Nanobody substitutions against a NadR/Ttd14 AAA domain-containing protein

The target, a NadR/Ttd14 AAA domain-containing protein from Chloroflexota: MTNTPPTIAVVGPCASGKSTLIEKLKKRGYTAKHIAQEHSFVPDLWRKRAEPDVLIYLDVSFEESKQRQNISESPKSLYKNQIERLRHAREHADLFLNTTNLTPGEVFQQVQEYINQLKL

The starting nanobody, numbered sequentially along the chain: QVQLQESGGGLVQAGGSLRLSCAASGNIDSRNPMGWYRQAPGKEREFVAGIRRRYTNYADSVKGRFTISRDNAKNTVYLQMNSLKPEDTAVYYCAARGGVYASLYWGQGTQVTVSS

Computed backbone of the complex, before any changes:
Amino acid sequence: MTNTPPTIAVVGPCASGKSTLIEKLKKRGYTAKHIAQEHSFVPDLWRKRAEPDVLIYLDVSFEESKQRQNISESPKSLYKNQIERLRHAREHADLFLNTTNLTPGEVFQQVQEYINQLKL
Amino acid sequence: QVQLQESGGGLVQAGGSLRLSCAASGNIDSRNPMGWYRQAPGKEREFVAGIRRRYTNYADSVKGRFTISRDNAKNTVYLQMNSLKPEDTAVYYCAARGGVYASLYWGQGTQVTVSS
Repeated sequence: MTNTPPTIAVVGPCASGKSTLIEKLKKRGYTAKHIAQEHSFVPDLWRKRAEPDVLIYLDVSFEESKQRQNISESPKSLYKNQIERLRHAREHADLFLNTTNLTPGEVFQQVQEYINQLKL
Repeated sequence: QVQLQESGGGLVQAGGSLRLSCAASGNIDSRNPMGWYRQAPGKEREFVAGIRRRYTNYADSVKGRFTISRDNAKNTVYLQMNSLKPEDTAVYYCAARGGVYASLYWGQGTQVTVSS
């Protein structure tokens, strides 16, 4: 048998870098899925939609999220709702990364290093 | 806290097959990587195959001949070894990782001998 790479799900609040990470992972041959857990009233949507081998939680601060979205005004309550909807995924994440001070390349590198540590 | 028990080793002719089993007990499940290393006389212990959930990886020397699988209900990992060669002769060790960055747990080893 040849190697079977992991299936990866990425969750996190808006502007945490999910889409960029997924694009980079797909270019390297991984099966990676964006799960819109932050917009779901189903607490474990990530599990029901993907059943991933690896769950990655990308975090970002409220202020950095606004900056990345080029929004000067946004109710913090919307961000807090996203964080609440993400609670189950955060508790079950294989990898938690705070992306507030990381570039997309740095996020990708840390994810690759983590996946390599899941090998024997 | 984690115990690994191998079985299925033995003597087989070249071209033959064996199936190794490793039963795990303790605080370990399908989220923990498990798999096999082997050590031939006078050589260093080398990776053979690993599995975590559905993710598998193999040493180049065994790809296409060996298949790793896992029965989650029994917390048991199998190594199906086909097309065996004399150079596959080694003690095969079950290994498991209790957490990311944790050291490996090891079984006692099971001898596999492939005769010409």

Every structure here, and every gain, loss or tie, is a computational estimate, not a measurement.

Design 1. Y55L replaces a CDR2 tyrosine whose ring rests against the target's T4, P5, P6 and K119. The design comes out behind the starting nanobody in the prediction. No reliable binding geometry emerges, so the leucine's contacts are unknown. It is hydrophobic enough for a proline-rich surface, but its shorter, branched side chain may fit poorly there. The starting design remains the current lead.

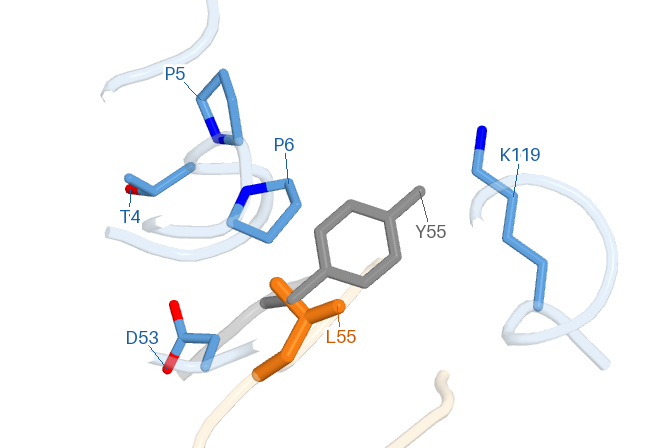
Y55L beside target T4, P5, P6, D53 and K119, with the old side chain in gray, the new one in orange and target residues in blue. Each close-up shows one of several predicted models, with close polar atoms joined by dashes; the text counts only contacts that most of the models share.

Design 2. R54E reverses a charge in CDR2. The arginine forms a salt bridge with target D53 and hydrogen bonds to the backbone of target E51, while its own backbone also bonds to D53. The modelled interaction gets much weaker, and the complex cannot be placed with any certainty. Repulsion is the likely cause, since a carboxylate now faces an acidic loop.

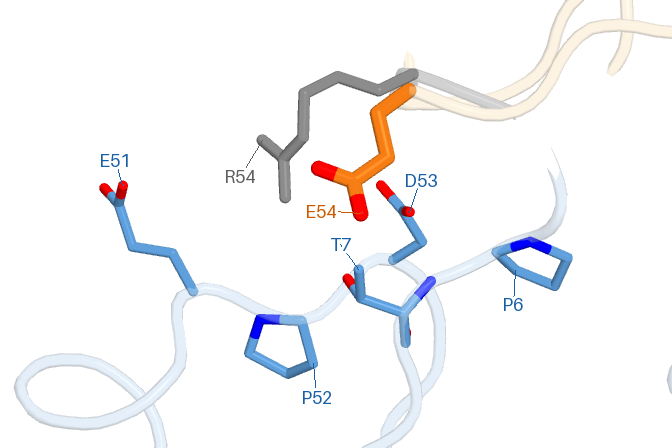
R54E, laid onto the earlier design's pose, with target E51, P52 and D53.

Design 3. Y58H changes the CDR2 residue that lies along target M1 and T2 and makes a backbone hydrogen bond to N3. It ranks about level with the current lead. Histidine keeps the backbone bond and the T2 contact and adds hydrogen bonds to T2 and N3, but both it and the binder's T67 lose touch with M1. The polar gains seem to offset the lost packing. Tyrosine stays.

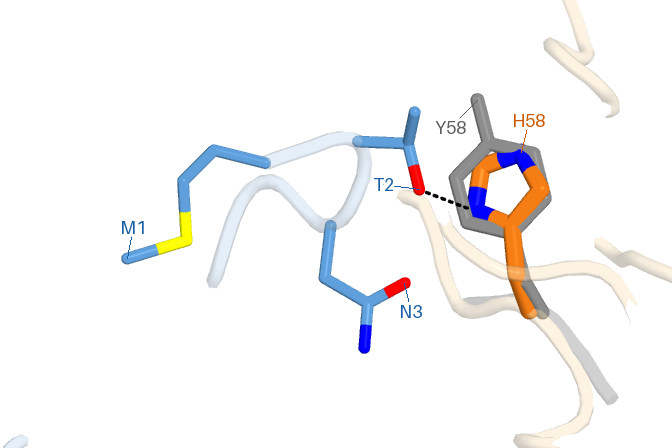
Y58H next to target M1, T2 and N3.

Design 4. Y58S removes the same ring from its place against target M1 and T2. This one ranks lower, with no dependable model of the interface. Serine could in principle still make the backbone bond to target N3. Given that histidine is tolerated, the position probably needs a ring, or similar bulk, to support the target's N-terminal segment.

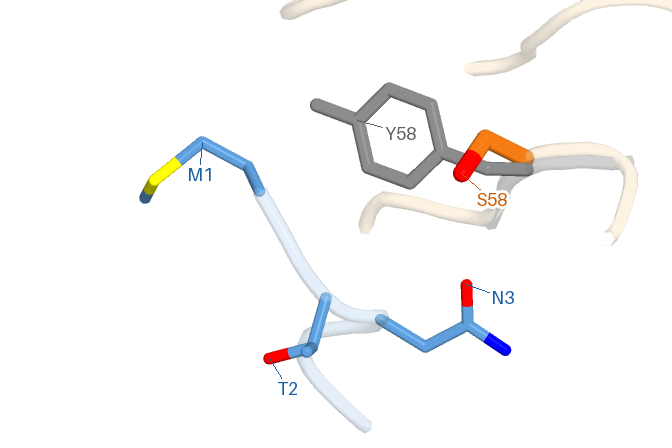
Y58S, laid onto the earlier design's pose, with target M1, T2 and N3.

Design 5. N57S shortens a CDR2 asparagine that only grazes target N3. The design falls behind in the prediction, and its placement on the target is uncertain. Such a faint contact does not explain the loss. The asparagine might help shape its own loop, but that is a guess. It is retained.

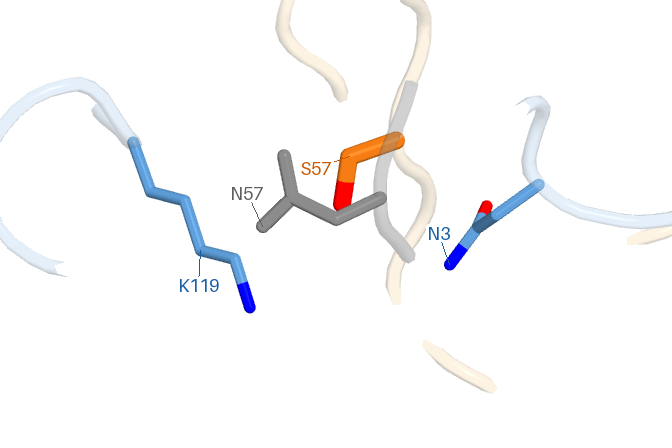
N57S near target N3 and K119.

Design 6. Y101N is in CDR3, where the tyrosine leans on Q117 in the target's C-terminal helix. The modelled interaction is essentially unchanged. Asparagine hydrogen bonds to Q117 instead. A glutamine offers both a surface to lie against and an amide to bond with, and the two options appear to be worth about the same. The current lead keeps its tyrosine.

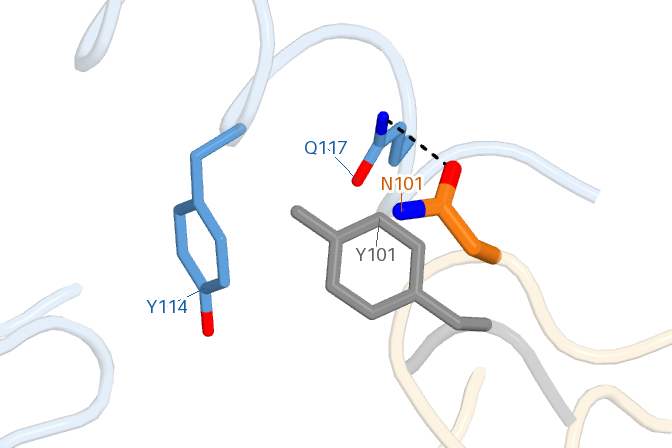
Y101N with target Y114 and Q117.

Design 7. R52F replaces a CDR2 arginine that forms a salt bridge with target D94, hydrogen bonds to the backbone of target D53 and touches L118. The design comes out ahead in the prediction. Phenylalanine keeps only the L118 contact. Elsewhere on the binder, Y55 now reaches L118 too, Y37 gains a hydrogen bond to the backbone of target L120, and P33 loses contact with L120. Covering a leucine with a nonpolar ring is probably worth more here than the arginine's polar bonds, which carry a cost in shedding water. This becomes the current lead.

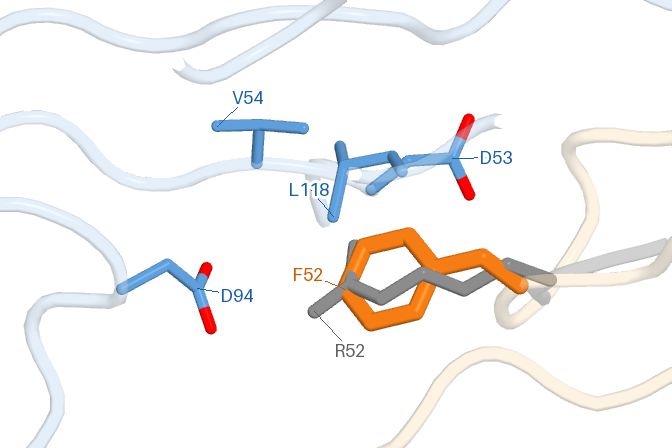
R52F among target D53, V54, D94 and L118.

Design 8. Y55N alters a tyrosine that, in the current lead, covers target P5, P6, L118 and K119. It ranks far lower, and no trustworthy pose is found. Two prolines, a leucine and the carbon chain of a lysine make a largely greasy surface. A short polar amide would probably leave much of it uncovered while finding few bonding partners.

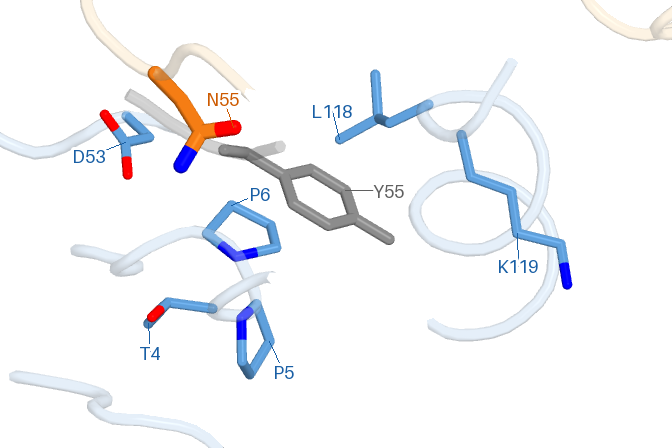
Y55N with target T4, P5, P6, D53, L118 and K119.

Design 9. R54H exchanges the arginine that pairs with target D53 and bonds to the backbone of E51. The prediction is close to a tie. The salt bridge and the E51 bond disappear, but histidine makes its own hydrogen bond to D53, and the backbone bond survives. A full positive charge therefore seems optional, provided the side chain can still engage the aspartate. Arginine stays in the current lead.

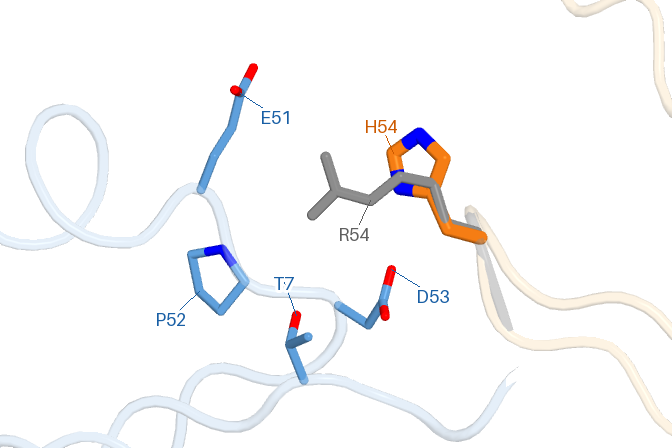
R54H facing target E51, P52 and D53.

Design 10. Y55M puts a flexible thioether in place of the ring lying over target P5, P6, L118 and K119. The modelled interaction gets stronger. Methionine holds on to P6, L118 and K119 and lets go of P5. Around it, binder P33 regains target L120, R54 settles against target D53, and N57 bonds to the backbone of K119, a bond that binder R97 loses. A long, unbranched nonpolar chain may mould itself to this surface better than tyrosine, leucine or asparagine can, although leucine was tried before R52F. The current lead now carries R52F and Y55M.

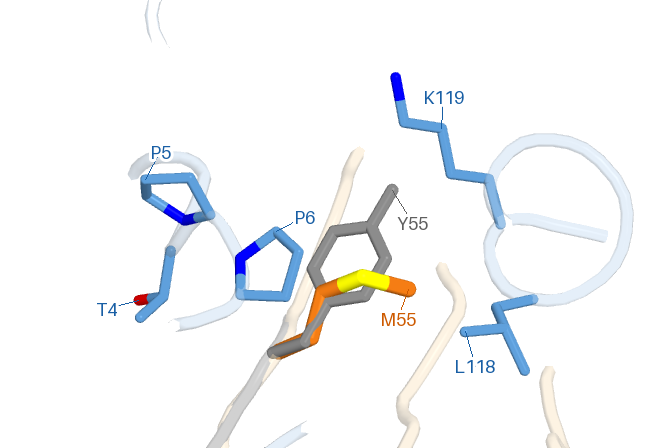
Y55M against target T4, P5, P6, L118 and K119.

Design 11. F52L swaps the phenylalanine touching target L118 for a smaller aliphatic residue. The design comes out well behind in the prediction. Leucine still touches L118, and binder Y37 picks up packing with target L120, but the neighbors suffer: R54 loses its packing with target D53, and both M55 and N57 lose their contacts with K119. Hydrophobicity alone is apparently not enough, and the ring's size and shape may keep CDR2 seated. Phenylalanine stays.

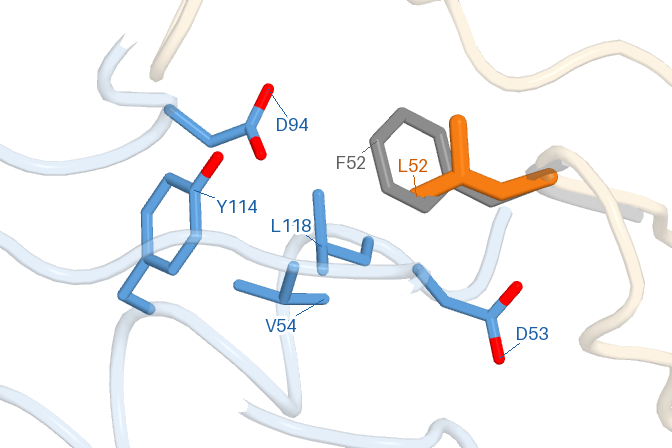
F52L with target D53, V54, D94, Y114 and L118.

Design 12. R54Y replaces the arginine that now both rests on and ion-pairs with target D53, besides bonding to the backbone of E51. It ranks much lower than the current lead. Only the backbone bond to D53 remains at this position. Binder N57 also loses its bond to target K119, while Y37 gains packing with L120. Unlike histidine, tyrosine makes no side-chain bond to the aspartate, perhaps because its bulky ring points the hydroxyl elsewhere.

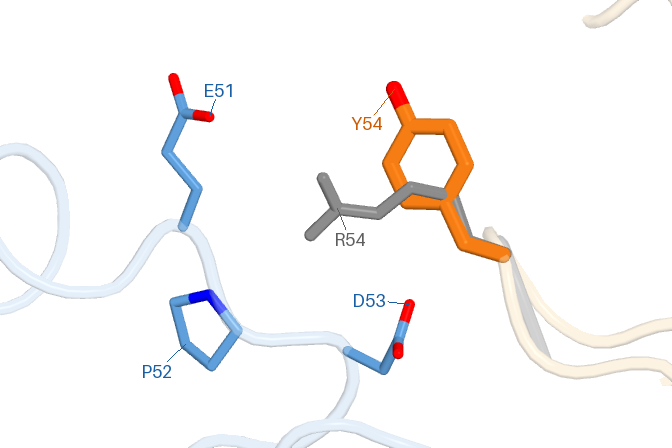
R54Y beside target E51, P52 and D53.

Design 13. R97L takes out a CDR3 arginine that lies against target Q117 and hydrogen bonds to its backbone. The modelled interaction weakens sharply, leaving no credible arrangement of the two chains. Backbone carbonyls near the end of a helix are good partners for a long, positively charged hydrogen-bond donor. Leucine has neither the reach nor the donors, which likely accounts for the drop. R97 is kept.

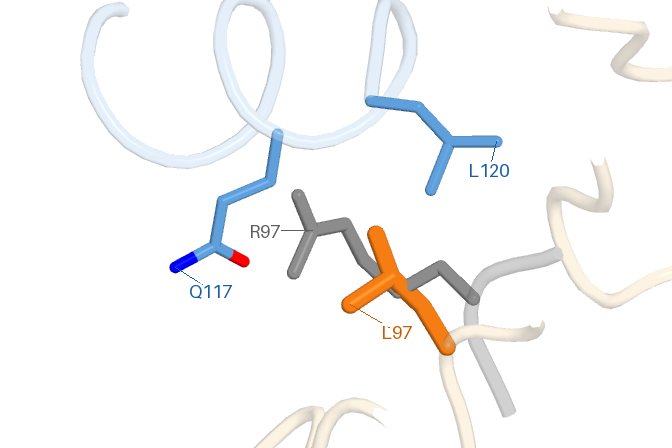
R97L near target Q117 and L120.

Design 14. G50S adds a side chain at the start of CDR2, where glycine only brushes target L120. The design ranks higher. Serine hydrogen bonds to the backbone of target K119 and fits against both K119 and L120. Binder N57 gives up its own bond to that backbone and comes to rest against target N3. The small hydroxyl side chain seems to fill a gap and help secure the target's C-terminal tail. G50S joins R52F and Y55M in the current lead.

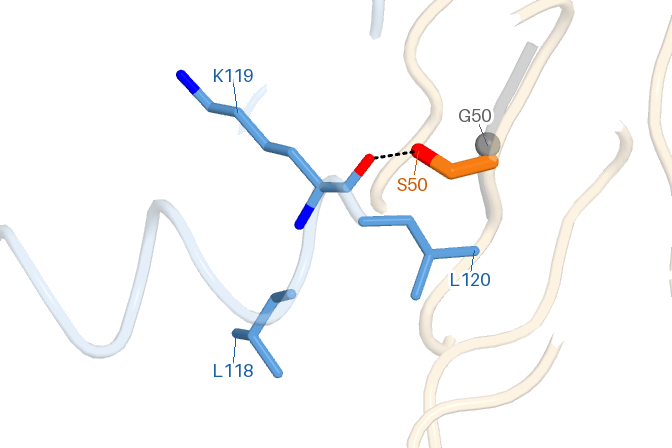
G50S with target L118, K119 and L120.

Design 15. S50E puts a longer, charged residue where serine bonds to the backbone of target K119 and nestles against K119 and L120. It lands far behind in the prediction, without a well-defined pose. A nearby lysine might suggest a salt bridge, but the serine's bonding partner is the backbone. Glutamate is probably too large for the space, and it cannot donate a hydrogen bond as a hydroxyl does. Serine stays.

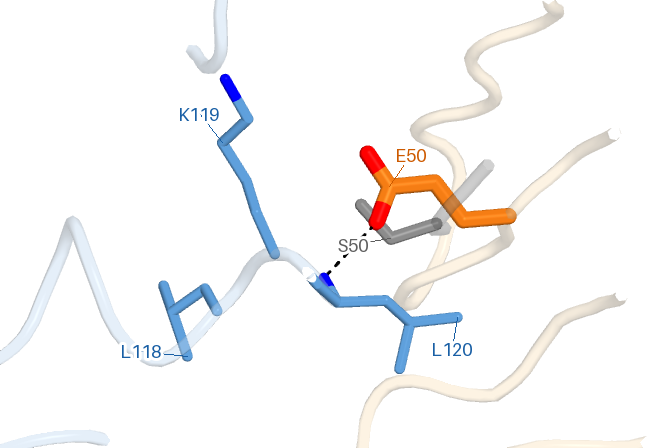
S50E next to target L118, K119 and L120.

Design 16. R53G strips the side chain from a CDR2 arginine that forms a salt bridge with target D94, lies against target D53 and bonds to its backbone. The modelled interaction gets weaker. Glycine hardly reaches D53. Binder R31 takes over the salt bridge to D94, M55 gains target P5, and Y101 adds a backbone bond to Q117, yet these do not make up the difference. The lost grip on D53, or a floppier loop, may be responsible. R53 is retained.

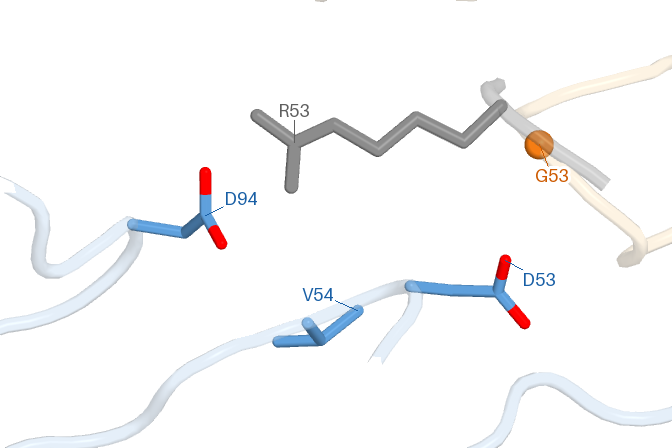
R53G with target D53, V54 and D94.

Design 17. Y101R changes the CDR3 tyrosine, which now touches both E113 and Q117 on the target. It ranks about the same as the current lead. The arginine makes a backbone hydrogen bond to Q117 but no salt bridge to E113, and binder R97 loses a hydrogen bond to Q117. Taken with the asparagine result, this suggests a tolerant position at the edge of the interface. The substitution is not carried forward.

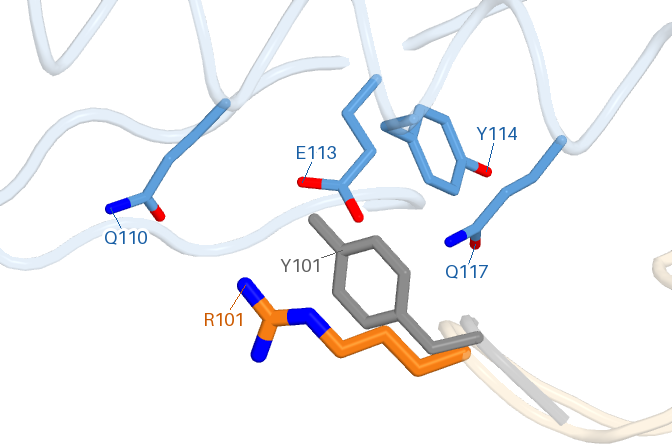
Y101R along target Q110, E113, Y114 and Q117.

The best design overall is design 14, combining G50S, R52F and Y55M. It ranks far higher than the starting nanobody, and its interface is predicted with confidence.

Its sequence: QVQLQESGGGLVQAGGSLRLSCAASGNIDSRNPMGWYRQAPGKEREFVASIFRRMTNYADSVKGRFTISRDNAKNTVYLQMNSLKPEDTAVYYCAARGGVYASLYWGQGTQVTVSS

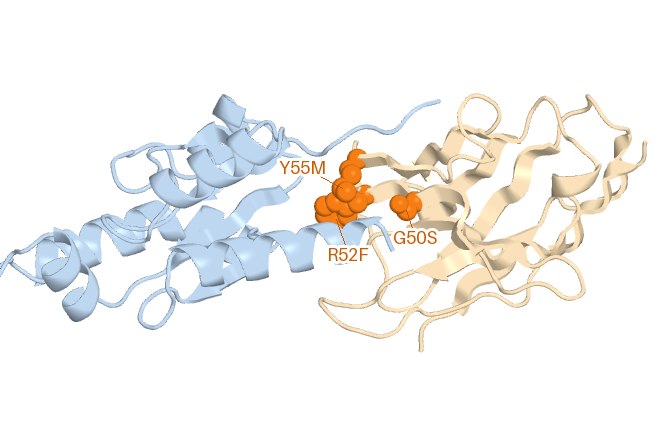
The whole final complex, with the target in pale blue, the binder in pale orange and the side chains that differ from the start as orange spheres.

The predictions favor a binder that holds both ends of the target chain along with the acidic residues beside them. At the target's C-terminal end, they favor an aromatic ring at binder position 52 against target L118 and V54, and a flexible nonpolar chain at 55 across P6, L118 and K119. They also favor a small hydroxyl at 50 for the K119 backbone and a long donor such as arginine at 97 for Q117.

For target D53 and D94, the predictions favor arginine at binder position 53, and arginine or histidine at 54. Along target M1 to T4, a ring at 58 and asparagine at 57 fare better than serine. Binder T56 bonds to T4, and the framework backbone at G64 and F66 bonds to M1, though none of those residues is varied here. Position 101 accepts tyrosine, asparagine or arginine with little predicted difference.

The choices to avoid, by these predictions, are glutamate at 50 or 54, tyrosine at 54, leucine at 52, 55 or 97, asparagine at 55, and glycine at 53. All three retained substitutions touch the target's L118 to L120 tail, which suggests that a close fit there is where this nanobody has most to gain.